# Reshaping a nanobody against a Tox-PAAR-like domain

A phenylalanine on a loop of the target, a bacterial Tox-PAAR-like domain-containing protein, meets a cluster of framework side chains on the starting nanobody. Nearby strands present another phenylalanine and a stretch of leucine and valine, making a largely hydrophobic site.

Target sequence: MFPASTKQAGQCFAFPDVCKTPSPGGPVPIPYPNIGMVMQVQQESTKVKFAGKGAVTKKSKMNRSQGDEAGTAGGVVSNQNMGPVAYKQGSDKVKVEGQPTQHLTAMTGHNGSNANMPAGLQVVPSQVRVLVGL

Starting nanobody: QVQLQESGGGLVQAGGSLRLSCKASGITLRTNPVTWYRQAPGKERELVALITTYGHTKTVDSVKGRFTISRDNVQNTVYLEMNNLKPEDTAVYYCNALDPDRLPTYWGQGTQVTVSS

All structures and outcomes here come from computation, and none has been tested at the bench. Numbering is sequential along each chain rather than by an antibody scheme. Mutations are always in the binder, and each design is compared with the reference, the best design so far, which is initially the starting nanobody.

## Design 1: Pro33Leu + Thr105Gln

The binder's Pro33, in CDR1, rests on target Val123, and its Thr105, in CDR3, on target Phe13. What happens when both grow?

Prediction: Computed binding goes down sharply. No reliable complex emerges, so new contacts are unknown. Losing proline's rigidity may unsettle CDR1, but either mutation could be responsible.

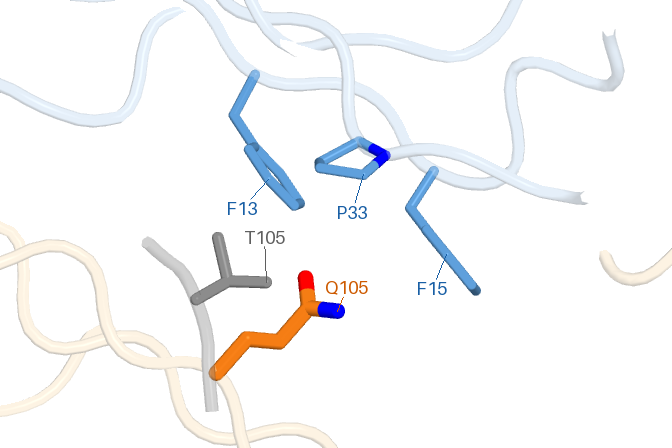
Thr105Gln near target Phe13, Phe15 and Pro33, with the old side chain gray, the new one orange and target residues blue. Only one of the repeated predictions is pictured each time, with dashes for its possible hydrogen bonds; some don't hold up in repeat predictions, and the text doesn't count them.

## Design 2: Thr52Asn + Tyr54Glu

In CDR2, Thr52 touches target Leu104, while Tyr54 lies against target Pro125 and Val128. How does a more polar pair fare?

Prediction: The pair is expected to hurt badly, and the binder's placement becomes uncertain. An amide and a carboxylate probably give up water without finding polar partners on this patch.

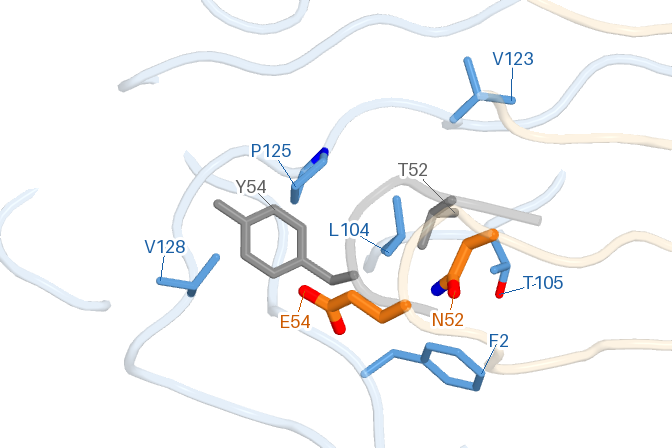
Thr52Asn + Tyr54Glu beside target Leu104, Pro125 and Val128.

## Design 3: Leu50Asn + Tyr54Phe

Leu50, in CDR2, sits against target Leu121 and Val123; Tyr54 covers target Pro125 and Val128. What follows from adding an amide and removing a hydroxyl?

Prediction: Affinity is expected to fall steeply, with no dependable docking. Asn50 is the likelier cause, since it puts a polar group against hydrocarbon, whereas Phe54 keeps the ring.

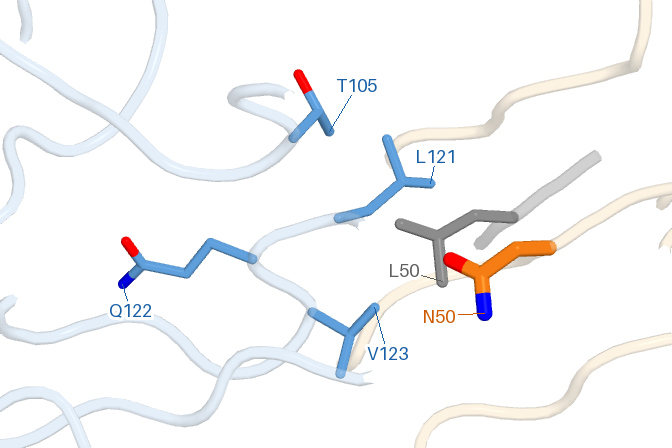
Leu50Asn facing target Thr105, Leu121 and Val123.

## Design 4: Pro33Asn + Leu98Phe

Pro33 contacts target Val123, and Leu98, in CDR3, contacts target Phe13. What do an amide and an aromatic ring do here?

Prediction: They are predicted to be very damaging, leaving the complex unresolved. Phenylalanines can pair well, but this one may lack room, and asparagine is a poor match for valine.

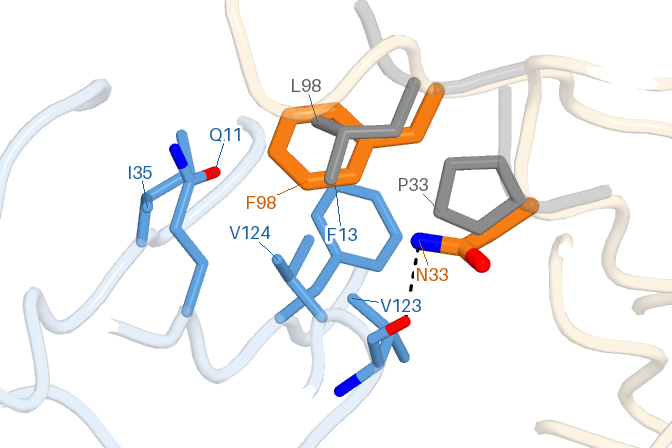
Pro33Asn + Leu98Phe with target Phe13, Val123 and Val124.

## Design 5: Thr52Ile + Leu98Val

Thr52 leans on target Leu104 and Leu98 on target Phe13. How do two nonpolar, beta-branched replacements perform?

Prediction: This combination is predicted to diminish binding greatly. No trustworthy arrangement is found. Valine may fall short of Phe13, or isoleucine may crowd CDR2; hydrophobicity alone seems insufficient.

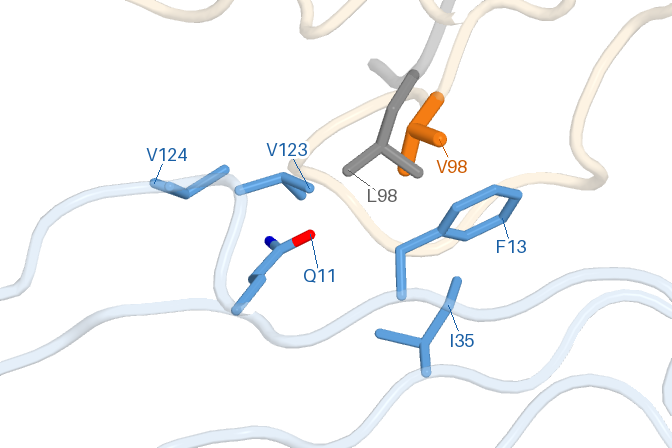
Leu98Val near target Phe13, Ile35 and Val124.

## Design 6: Thr52Ala + Lys58Val

Thr52 meets target Leu104, and Lys58, also in CDR2, lies along target Thr105 and Leu121. What is the effect of shortening both?

Prediction: A large drop in computed binding follows, without a credible binding position. Lysine's long carbon chain can serve as a packing surface, so both mutations may remove useful contact.

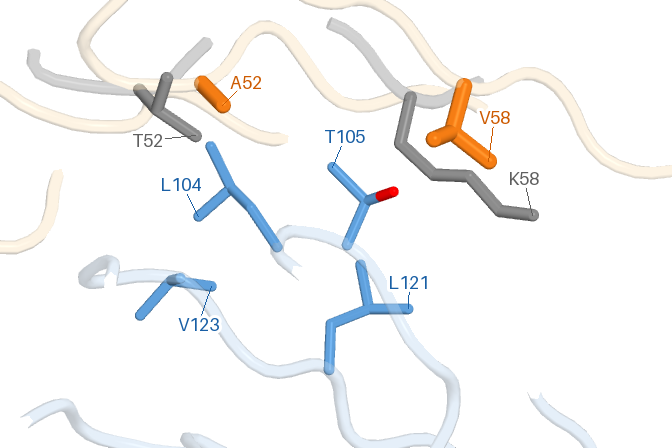
Thr52Ala + Lys58Val opposite target Leu104, Thr105 and Leu121.

## Design 7: Leu98Asp + Pro100Leu

Leu98 touches target Phe13. Further along CDR3, Pro100 rests on target Val124 and hydrogen-bonds through its backbone to target Gln11. How does the loop respond?

Prediction: These mutations are expected to reduce affinity severely, and the docking is unreliable. A carboxylate against an aromatic ring is the more obvious suspect, though Leu100 may contribute.

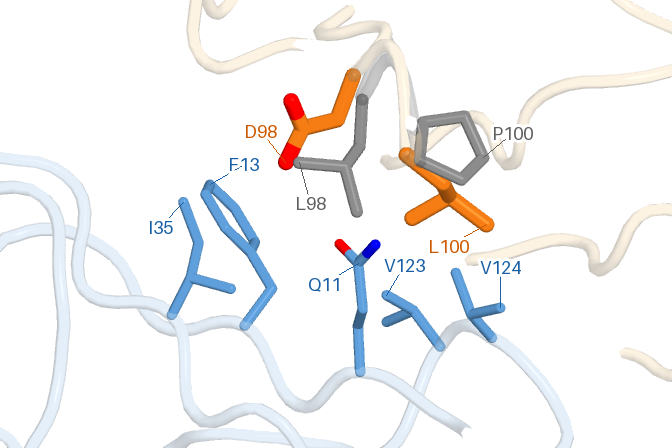
Leu98Asp + Pro100Leu, laid onto the reference's pose, near target Gln11, Phe13 and Val124.

## Design 8: Pro33Leu + Leu50Arg

Pro33 and Leu50 both contact target Val123, and Leu50 also reaches target Leu121. What do extra bulk and a positive charge bring?

Prediction: They are expected to hurt a great deal. No convincing complex forms. Arginine would probably bury its charge among nonpolar groups, and Leu33 also appears in the unfavorable design 1.

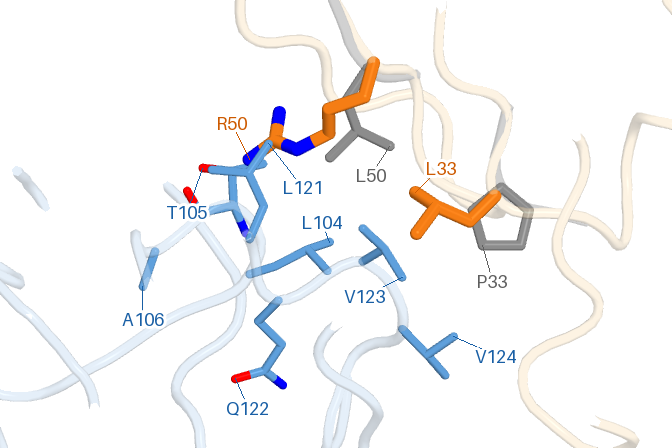
Pro33Leu + Leu50Arg, overlaid on the reference's pose, beside target Leu121, Val123 and Val124.

## Design 9: Thr52Leu + Leu103Thr

Thr52 contacts target Leu104, while Leu103, in CDR3, contacts target Ile35. What comes of swapping their residue types?

Prediction: The swap is predicted to diminish binding substantially. Leu52 keeps target Leu104 and adds Val123, but Thr103 only grazes target Ile35 and Gln66. Elsewhere, binder Leu47 loses target Leu121, Leu50 loses target Val123, and Lys58 loses target Thr105. The larger Leu52 may push its neighbors away from the target.

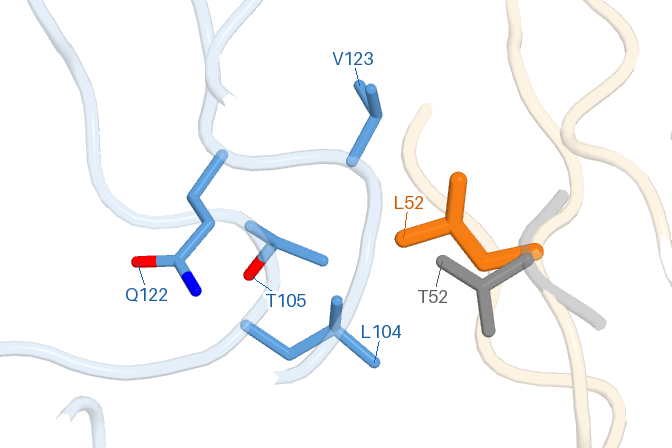
Thr52Leu next to target Leu104, Thr105 and Val123.

## Design 10: Asn96Pro + Leu98Phe

At the start of CDR3, Asn96 brushes target Phe13, which Leu98 contacts more fully. How do a proline and a phenylalanine fit?

Prediction: Computed binding goes far down, and no position for the binder is well supported. Proline lacks a backbone NH and could disrupt the strand entering CDR3. Phe98 may again be too bulky.

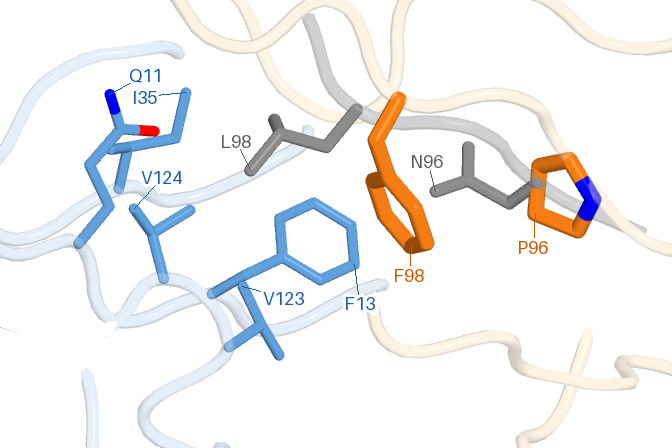
Asn96Pro + Leu98Phe near target Gln11, Phe13 and Ile35.

## Design 11: Leu50Met + Tyr54Leu

Leu50 sits on target Leu121 and Val123, and Tyr54 on target Pro125 and Val128. What do a longer side chain at 50 and a smaller one at 54 achieve?

Prediction: The pair is predicted to boost binding, and this design becomes the reference. Met50 keeps both contacts and adds target Thr105; Leu54 keeps Pro125 but gives up Val128. Flexible methionine may fill the space better while staying nonpolar, though the gain cannot be assigned to either mutation alone.

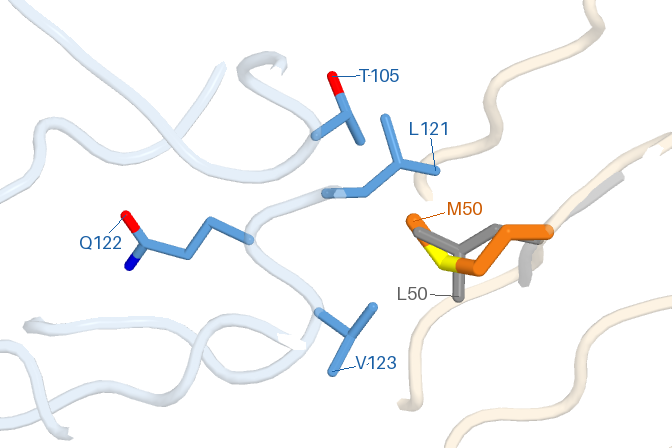
Leu50Met among target Thr105, Leu121 and Val123.

## Design 12: Pro33Asn + Met50Leu

Pro33 touches target Val123, and Met50 now spans target Thr105, Leu121 and Val123. What if leucine returns alongside an asparagine?

Prediction: The result is predicted to be strongly damaging, with no reliable structure for the pair of proteins. Leu50 is compatible with docking in the starting nanobody, so suspicion falls mainly on the loss of Pro33.

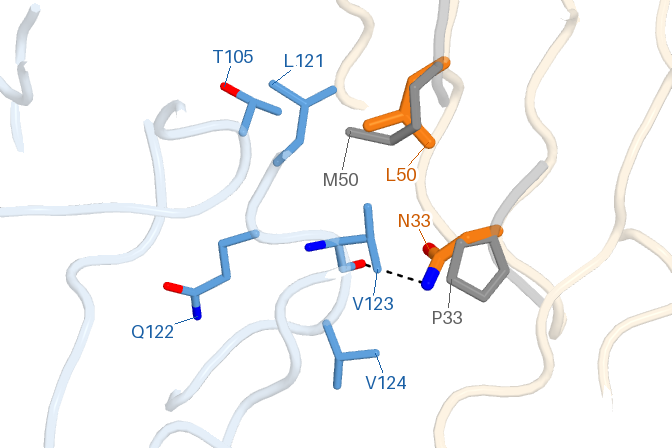
Pro33Asn + Met50Leu facing target Leu121, Val123 and Val124.

## Design 13: Leu54Lys + Leu98Ile

Leu54 rests on target Pro125 and Leu98 on target Phe13. How do a charge and a shifted branch point affect them?

Prediction: Expected affinity falls a long way, and the binder's position is in doubt. Lysine may suit the nonpolar patch poorly, while isoleucine may not reproduce leucine's fit against the ring.

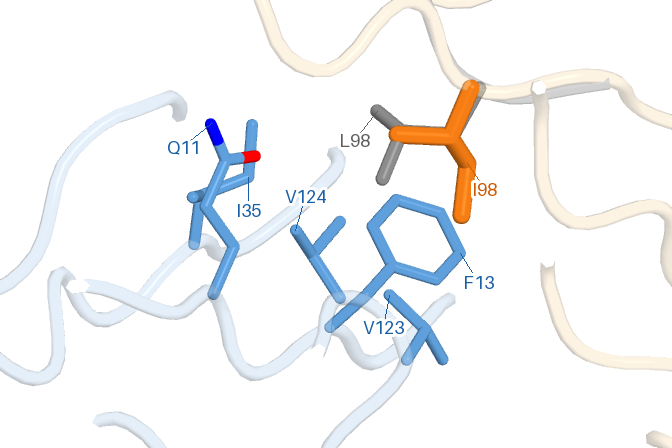
Leu98Ile beside target Phe13, Ile35 and Val124.

## Design 14: Pro100Lys + Thr105Asp

Pro100 contacts target Val124 and makes a backbone hydrogen bond to target Gln11; binder Thr105 touches target Phe13. What do opposite charges do in CDR3?

Prediction: They are expected to enhance affinity, making this design the reference. Lys100 preserves both of proline's interactions, and Asp105 keeps Phe13 while adding target Pro33. Binder Pro33 gains target Val124 and Leu54 gains target Leu104, whereas Lys58 loses target Met107 and Leu103 loses target Ile35. No salt bridge to the target appears, so the contacts do not fully explain the gain. The loop may settle differently with its charges exposed to water.

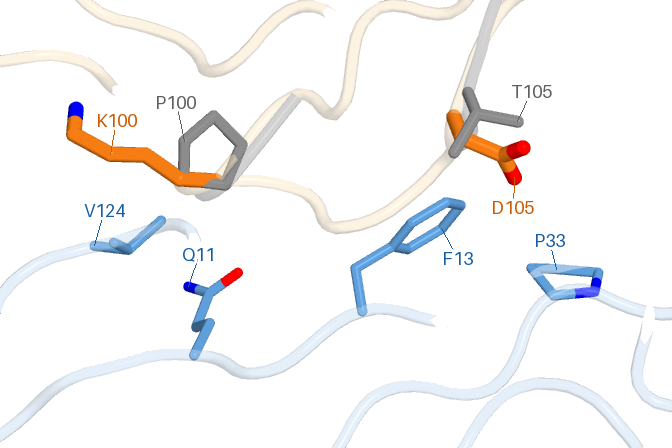
Pro100Lys + Thr105Asp with target Gln11, Phe13, Pro33 and Val124.

## Design 15: Thr52Val + His56Trp

Thr52 now touches target Leu104 and Val123, while His56, in CDR2, nestles against target Phe2, Pro3 and Leu104. How does a more hydrophobic pair do?

Prediction: It is expected to hurt considerably, and no dependable complex results. Tryptophan may be too large, or threonine's hydroxyl may help shape the loop.

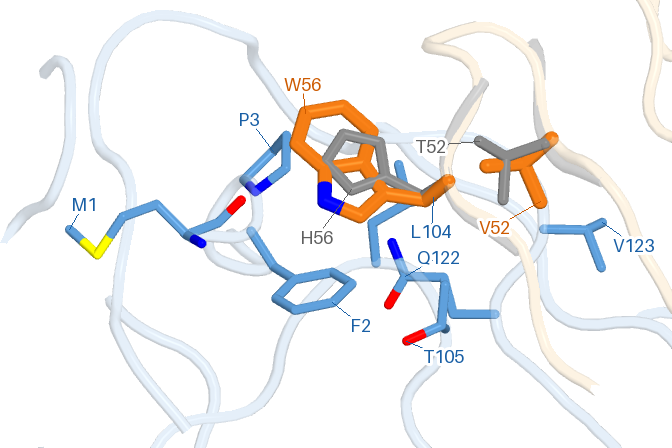
Thr52Val + His56Trp, placed on the reference's pose, near target Phe2, Pro3, Leu104 and Val123.

## The resulting nanobody

Design 14 is the best overall, carrying Leu50Met + Tyr54Leu + Pro100Lys + Thr105Asp. Its computed binding is far better than that of the start, and its interface is modelled with confidence.

Final sequence: QVQLQESGGGLVQAGGSLRLSCKASGITLRTNPVTWYRQAPGKERELVAMITTLGHTKTVDSVKGRFTISRDNVQNTVYLEMNNLKPEDTAVYYCNALDKDRLPDYWGQGTQVTVSS

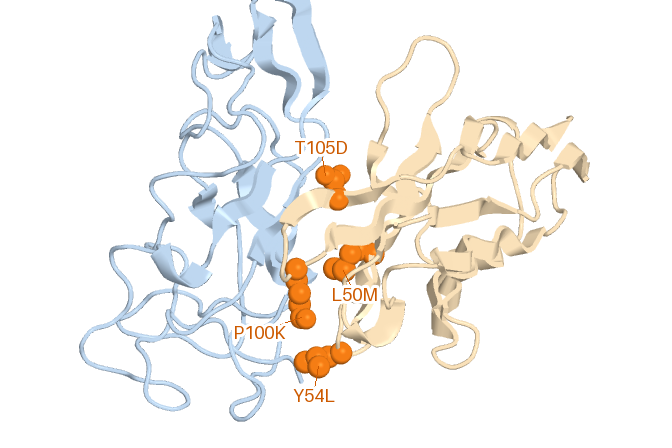
The whole final complex, with the target pale blue, the binder pale orange and the side chains that differ from the start as orange spheres.

## What this target wants

The predictions favor closely fitted, mostly nonpolar packing. The binder's framework Tyr37, Arg45 and Trp107 cover target Phe15, and Leu47 meets target Leu121, though none of these is varied. Around target Leu104, Leu121 and Val123 to Pro125, the favored binder has a rigid Pro33, a flexible Met50, a small Thr52, an aliphatic Leu54, a compact His56 ring and a long Lys58. In CDR3, Asn96 and Leu98 meet target Phe13, while position 100 supplies a backbone hydrogen bond to target Gln11. Charge is predicted to be advantageous as the pair Lys100 and Asp105.

The predictions argue against polar or charged side chains at binder positions 50 and 54, and against replacing Pro33, Thr52 or Leu98, even with hydrophobic residues. Because every mutation comes paired with another, these preferences remain inferences about each position.